The target is a WH2 domain-containing protein from Megasphaera, possibly just one domain of it.

Target sequence: MSYRTVLALNFDAERLRLLKHVSLISKAAVRAVTEEEKDETVGKLLGLSEDEIKEIAALAQESEEGVAIPEDAKPVTKEAIVLCGFDRSAAGELLEAIKRGKLKHVPLKAMLTPNNISWTLRTVLYELNEEHEQFKKMGSK

Starting nanobody, numbered sequentially along the chain: QVQLQESGGGLVQAGGSLRLSCAASGNILSFGLSGWYRQAPGKEREFVAAIGQFGRTEYADSVKGRFTISRDNAKNTVYLQMNSLKPEDTAVYYCASGNNKYWGQGTQVTVSS

Backbone model:
Amino acid sequence: MSYRTVLALNFDAERLRLLKHVSLISKAAVRAVTEEEKDETVGKLLGLSEDEIKEIAALAQESEEGVAIPEDAKPVTKEAIVLCGFDRSAAGELLEAIKRGKLKHVPLKAMLTPNNISWTLRTVLYELNEEHEQFKKMGSK
Amino acid sequence: QVQLQESGGGLVQAGGSLRLSCAASGNILSFGLSGWYRQAPGKEREFVAAIGQFGRTEYADSVKGRFTISRDNAKNTVYLQMNSLKPEDTAVYYCASGNNKYWGQGTQVTVSS
Repeated sequence: MSYRTVLALNFDAERLRLLKHVSLISKAAVRAVTEEEKDETVGKLLGLSEDEIKEIAALAQESEEGVAIPEDAKPVTKEAIVLCGFDRSAAGELLEAIKRGKLKHVPLKAMLTPNNISWTLRTVLYELNEEHEQFKKMGSK
Repeated sequence: QVQLQESGGGLVQAGGSLRLSCAASGNILSFGLSGWYRQAPGKEREFVAAIGQFGRTEYADSVKGRFTISRDNAKNTVYLQMNSLKPEDTAVYYCASGNNKYWGQGTQVTVSS
């Protein structure tokens, strides 16, 4: 069984400390992602070999081109987490603990999947921000 | 090539129910926003419902309480359960995914009075 990891992006030191504390409920290690590491793939940050990444990515069944970030896209500075090794129940428990605790809210959230394991963290941030902005438009009525 | 295929449309009497399905290739439903839109003859395509990666949902005011969007990640499928259907729900329903980058061909829903 794989251990659980929470990749943390754009957290300051205090918010990272809070994330580490709440992640104990899921027995998850928290890995802070540096600005330079945003250009690495999710799989590489988790310590997987290129062969392991390819094997997992093949489980997506359909080969898709990576997501192209528009050249004029603004950097995403919102806090984000990527939940690795979580099933849906464990992810729900962690997100509820975040909501009830001192963190209150992390705006961008993803599960590790066969589709995104070969994406760079920068691509993950871009896509999560697009999802976030679309929901804002829908919810603003 | 990413493909979305809708199914479950048809003719139904007012007050009835239908369940639409949207099957996707490539597991794209597990990342990004997925949703349903509809277009009645002579009208612009309008938002119906959306579901995010962690189950957040949004609905158009006109369908709140009657329609439910859901996702089955194991089947890579998004559903729209439509209850208490009205003639004004008659439209072609389109599935969209990948933050509206991918669209299906549409499925006709016709609600008779």

Every structure here, and every gain, loss or tie in binding, is a computational estimate rather than a measurement.

The first variant was R56F, in the binder's CDR2, where the arginine lay against the target's F135. It was flagged for a possible affinity loss. The new ring packed on target L95 and K109–M111, the pose shifted, and binder F54 lost its hold on L95. The two phenylalanines may have competed for one patch.

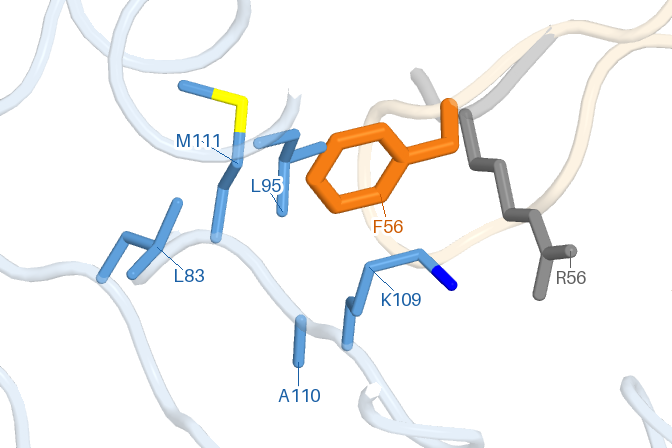
R56F near target L95 and K109–M111, with the old binder laid onto the new pose, the old side chain gray, the new one orange and target residues blue. In every panel, a dashed line is a polar contact in that particular model; the text goes by what most predictions agree on, which may be fewer bonds.

N27V changed a CDR1 asparagine that only grazed target L59, A60 and N115. The predicted interaction was undermined, and no reliable pose emerged. Valine's side chain cannot hydrogen-bond, but such faint contacts hardly explain the result.

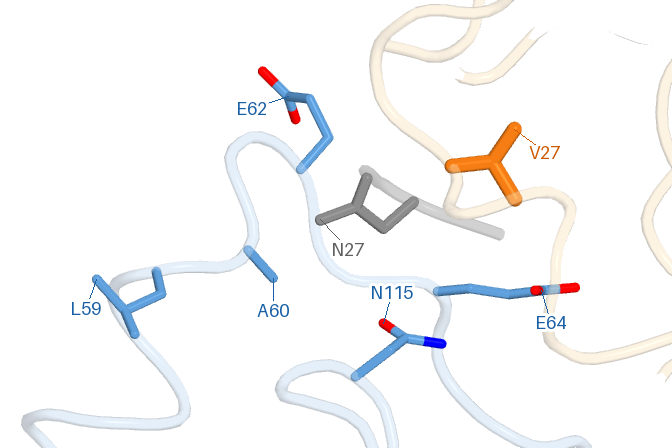
N27V near target L59, A60 and N115.

Next came L33F, S34D and N100D with E58V. Binder L33 and E58 both rested on target F135 and M138, N100 brushed Q134, and S34 had no steady partner. The modelled complex was far weaker, with no dependable pose. Two new aspartates might suit an acidic target helix poorly, though no mutation could be singled out.

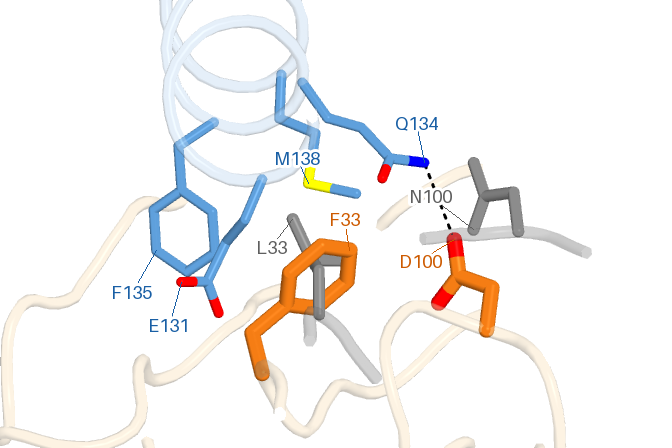
L33F and N100D near target E131, Q134, F135 and M138.

G26L, G32Y, R56K and Y102M followed. Apart from R56 on target F135, these positions barely reached the target: G26 at A60 and E62, G32 at E131, and Y102 at E64. Predicted binding fell far short of the baseline, and the pose was uncertain. Replacing two CDR1 glycines may have cost the loop room or flexibility.

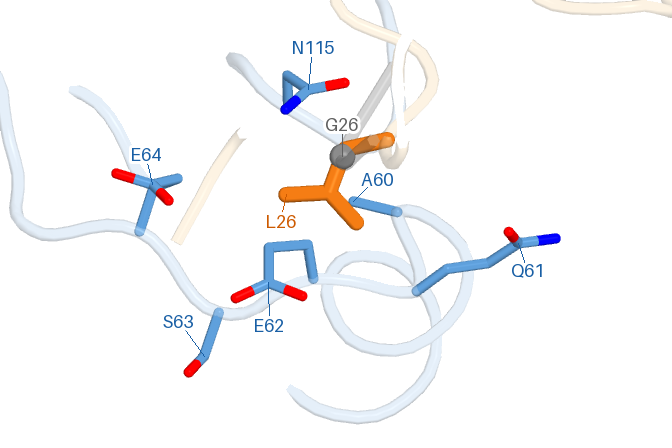
G26L near target A60–E64, with the variant laid onto the earlier pose.

Another variant combined L33V, F54L, R56N and G98H. Binder L33 had packed on target F135 and M138, F54 on L83, L95 and K109–M111, and R56 on F135, while G98 in CDR3 had no stable contact. Computed affinity improved, and this became the baseline.

V33 lay along the target helix at E131, Q134, F135 and M138. L54 kept the K109–M111 strand and made a backbone hydrogen bond to target R88, and N56 stayed on F135. H98 hydrogen-bonded to target E127 as binder N99 let go of it. Smaller side chains may have seated the loops better, but the four mutations shared the credit.

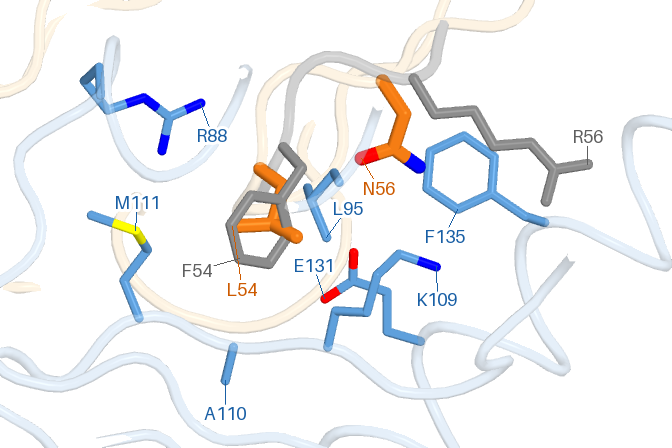
F54L and R56N near target R88, K109–M111 and F135.

A50I and G52E altered CDR2, where A50 sat on target F135 and M138 and G52 skimmed E131 and F135. The predicted consequence was a large loss, with no credible pose. Isoleucine may have crowded the helix, or the glutamate may have repelled target E131.

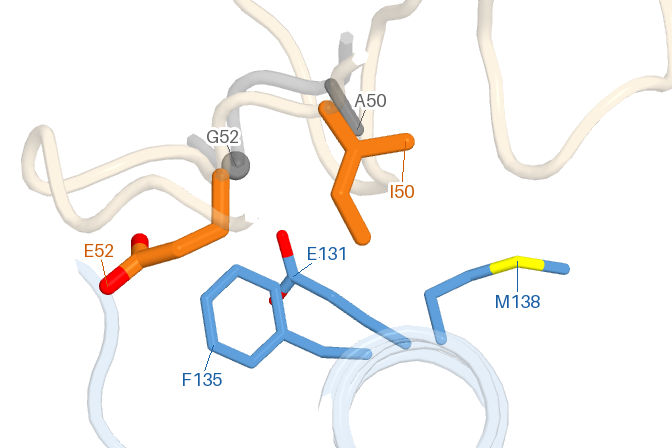
A50I and G52E near target E131, F135 and M138.

L54G removed the side chain lying on the target's K109–M111 strand. The flag was for a possible large drop in affinity. Glycine scarcely touched target K109 and E131, suggesting that the leucine's nonpolar packing mattered.

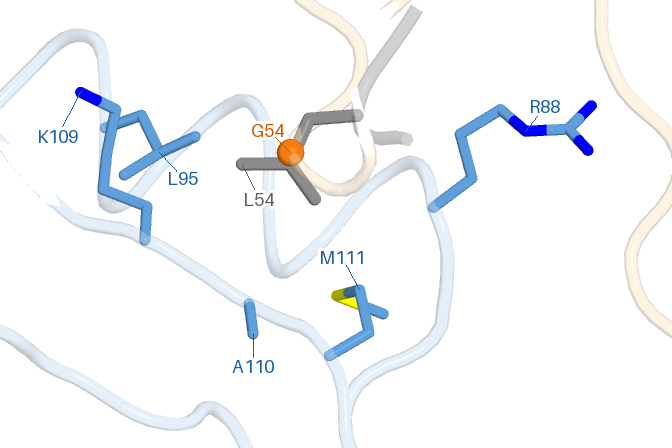
L54G near target R88, L95 and K109–M111.

L54F swapped that same strand-packing leucine back to phenylalanine. The modelled interaction was weakened. The ring reached target L95 as well as the strand, but the backbone bond to R88 went, and binder N27 and V33 lost packing on target S63 and M138, respectively. The extra bulk apparently cost fit elsewhere.

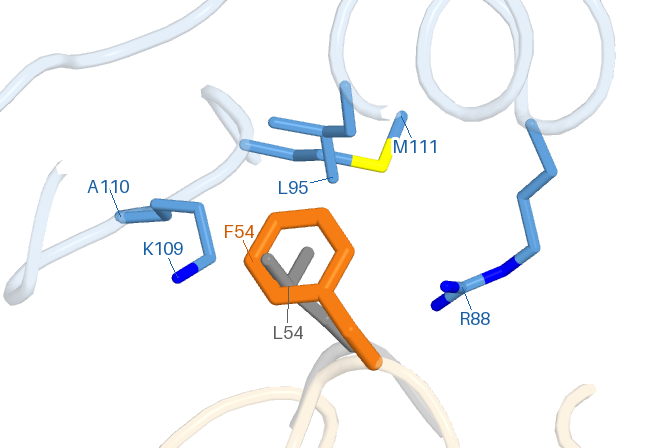
L54F near target R88, L95 and K109–M111.

V33D, L54F, N56R and E58N came together. V33 had lain along the target helix, L54 on the strand, and N56 and E58 on F135. The complex was predicted to be much weaker, and its pose was unresolved. Besides repeating L54F, this variant plausibly suffered from placing an acid between target E131 and nonpolar F135 and M138.

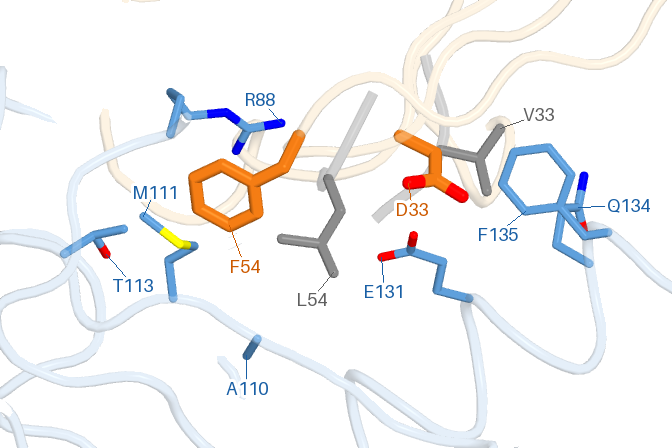
L54F and V33D near target M111, E131 and F135, with the variant laid onto the earlier pose.

In CDR1, S30N and G32F replaced a serine hydrogen-bonded to target N115 and a glycine just touching E131. Expected binding greatly underperformed the baseline, with no trustworthy pose. As with G32Y, a ring may not have fitted at 32, though neither substitution was tested alone.

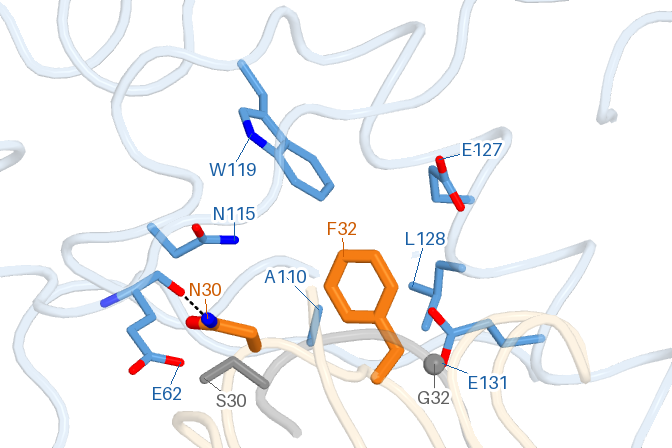
G32F and S30N near target N115, W119 and E131.

N27Y and Q53V changed two polar residues. N27 now hydrogen-bonded to target S63 and packed on N115, while Q53 hydrogen-bonded to E131. Predicted affinity declined sharply, and no pose was convincing. Losing either amide could have broken a useful polar link.

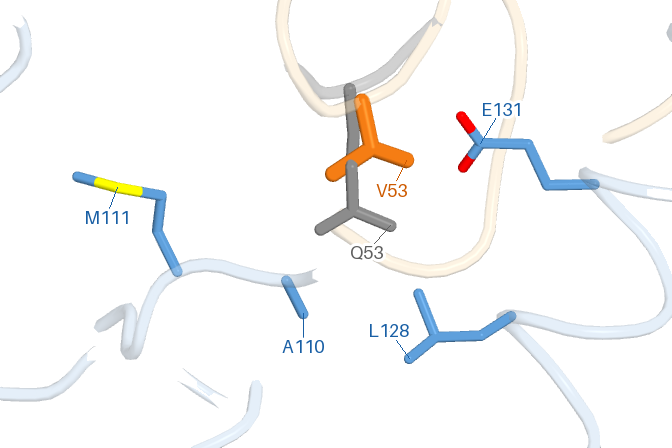
Q53V near target A110, M111, L128 and E131, with the variant laid onto the earlier pose.

Then came F31V and A50Y, with F31 resting on target N115 and W119, and A50 on F135 and M138. The computed result was a heavy loss and an uncertain pose. Valine probably covered the tryptophan poorly, and tyrosine may have overfilled the alanine's space.

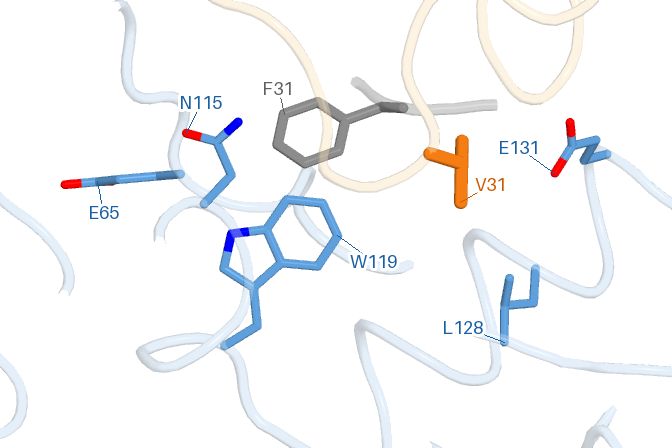
F31V near target N115, W119 and L128.

E58L replaced a glutamate lying against target F135. It was flagged for a possible affinity gain and became the baseline. Leucine packed on both F135 and M138, and this nonpolar face of the helix likely preferred a hydrocarbon to a charge.

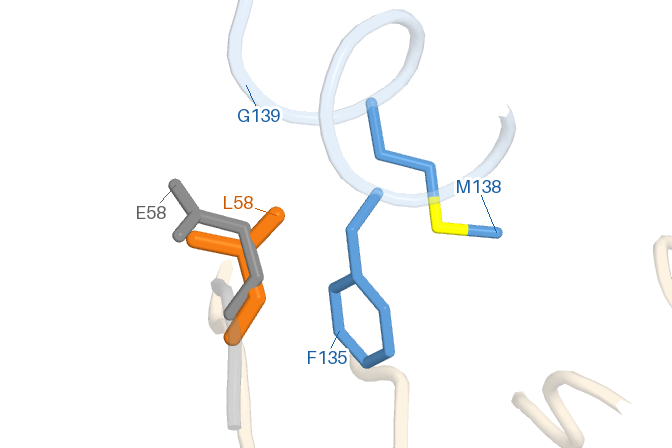
E58L near target F135, M138 and G139.

The next set was L29F, V33F, L54F and H98G. L29 had no steady contact, V33 lay on the target helix, L54 touched K109, and H98 bonded to E127. The predicted interaction was badly undermined. F29 stayed clear of the target, F33 kept valine's partners, and F54 covered L95 and the strand. But the E127 bond vanished, the pose shifted, and binder R71 came near the like-charged target R88. Added bulk and the missing bond may both have contributed.

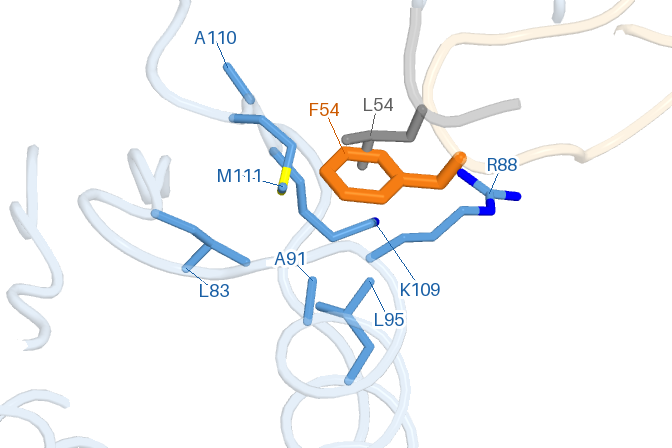
L54F near target R88, L95 and K109–M111.

N27L, F31L, N56T and L58I followed. N27 had hydrogen-bonded to target Q61, S63 and N115, and F31 had packed on V67 and W119. N56 and L58 both touched F135, with L58 also on M138. The modelled complex was far weaker and lacked a reliable pose. These mostly mild-looking swaps removed both an amide and a ring from CDR1, which may have loosened its grip.

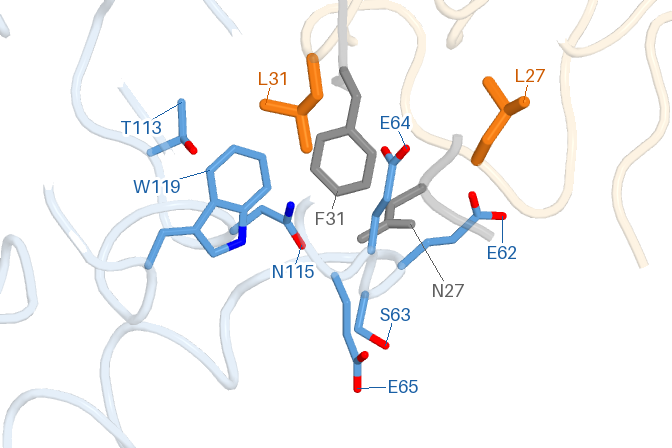
F31L and N27L near target S63, N115 and W119.

I28V and L29F changed two CDR1 residues with no steady target contact. Predicted binding outperformed the baseline, and both were carried forward. Neither new residue made a lasting contact, but binder Q53 gained a hydrogen bond to the backbone of target K109 and packing on L128. The effect was presumably indirect, perhaps through loop shape.

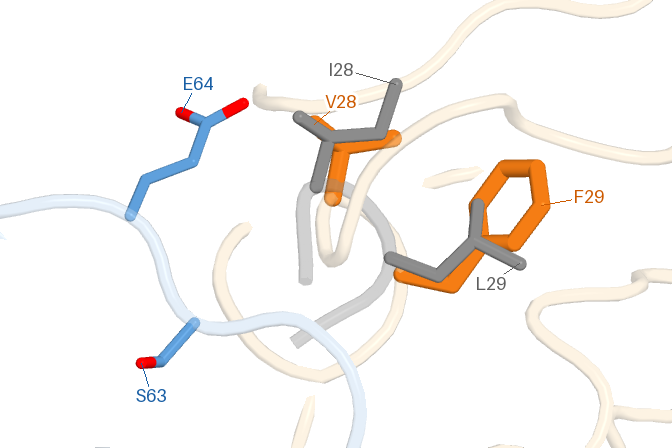
I28V and L29F near target S63 and E64.

L54E put an acid in place of the leucine on target K109–M111. Computed affinity declined steeply, and no firm pose was found. Despite the nearby lysine, the site seemed to need nonpolar packing more than an opposite charge.

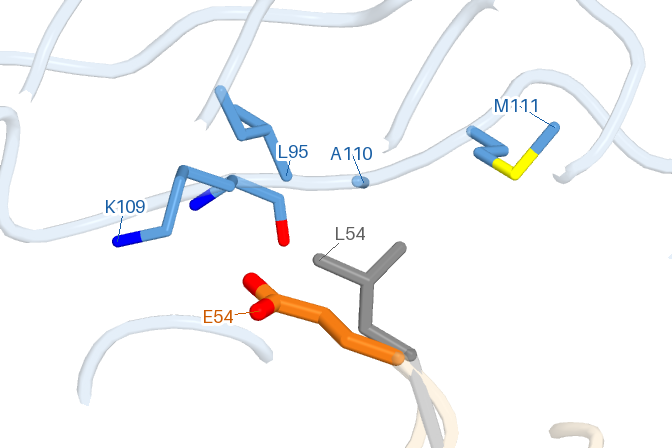
L54E near target L95 and K109–M111, with the variant laid onto the earlier pose.

Q53Y, L58K, H98N and N100Y spanned CDR2 and CDR3. Q53 had bridged the target's strand and helix, L58 covered F135 and M138, H98 bonded to E127, and N100 grazed Q134. The predicted consequence was a large loss, without a dependable pose. Three established contacts changed at once, so the cause could not be isolated.

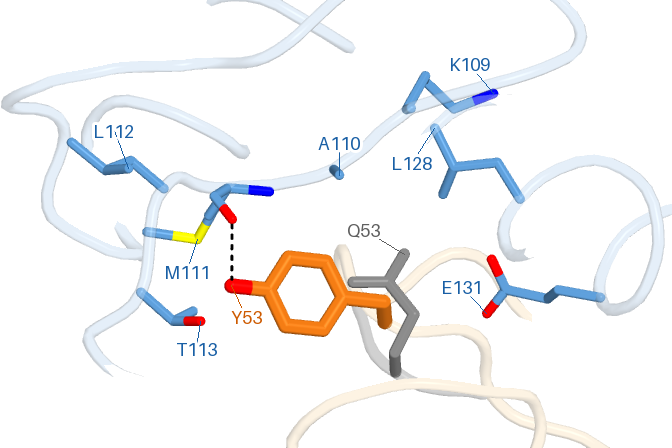
Q53Y near target K109–M111, L128 and E131.

The best design carried I28V, L29F, L33V, F54L, R56N, E58L and G98H. It was predicted to bind far better than the start, with a confidently modelled interface.

Final sequence: QVQLQESGGGLVQAGGSLRLSCAASGNVFSFGVSGWYRQAPGKEREFVAAIGQLGNTLYADSVKGRFTISRDNAKNTVYLQMNSLKPEDTAVYYCASHNNKYWGQGTQVTVSS

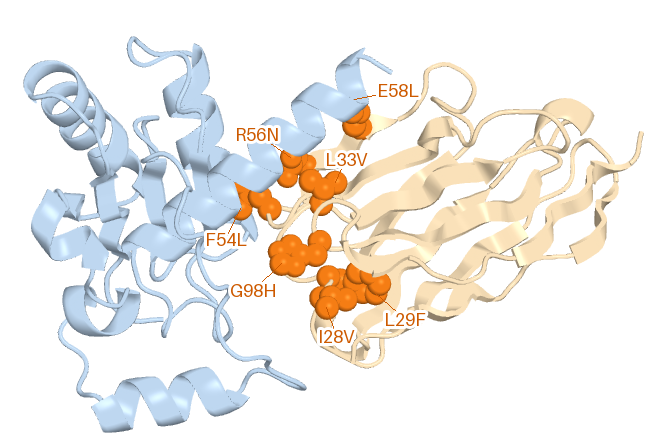
The final complex, with the target pale blue, the binder pale orange and side chains that differ from the start shown as orange spheres.

The predictions favor a binder that grips the target's E127–M138 helix, its K109–M111 strand and the loop around N115 and W119. The clearest preferences are for leucine at binder 54, on the strand, and leucine over glutamate at 58, on F135 and M138. Binder V33, F47, A50 and N56 complete the cover of those two helix residues, and F31 supplies a ring against W119.

The favored design also has polar links: binder N27 and S30 to target N115, Q53 to the strand and E131, and H98 to E127. Most of these were varied only in combination, so their individual importance is less certain.

The predictions argue against glycine, glutamate or phenylalanine at binder 54, phenylalanine at 56 and valine at 27. More tentatively, they discourage bulk at 32 and 50, and new acids facing the target helix.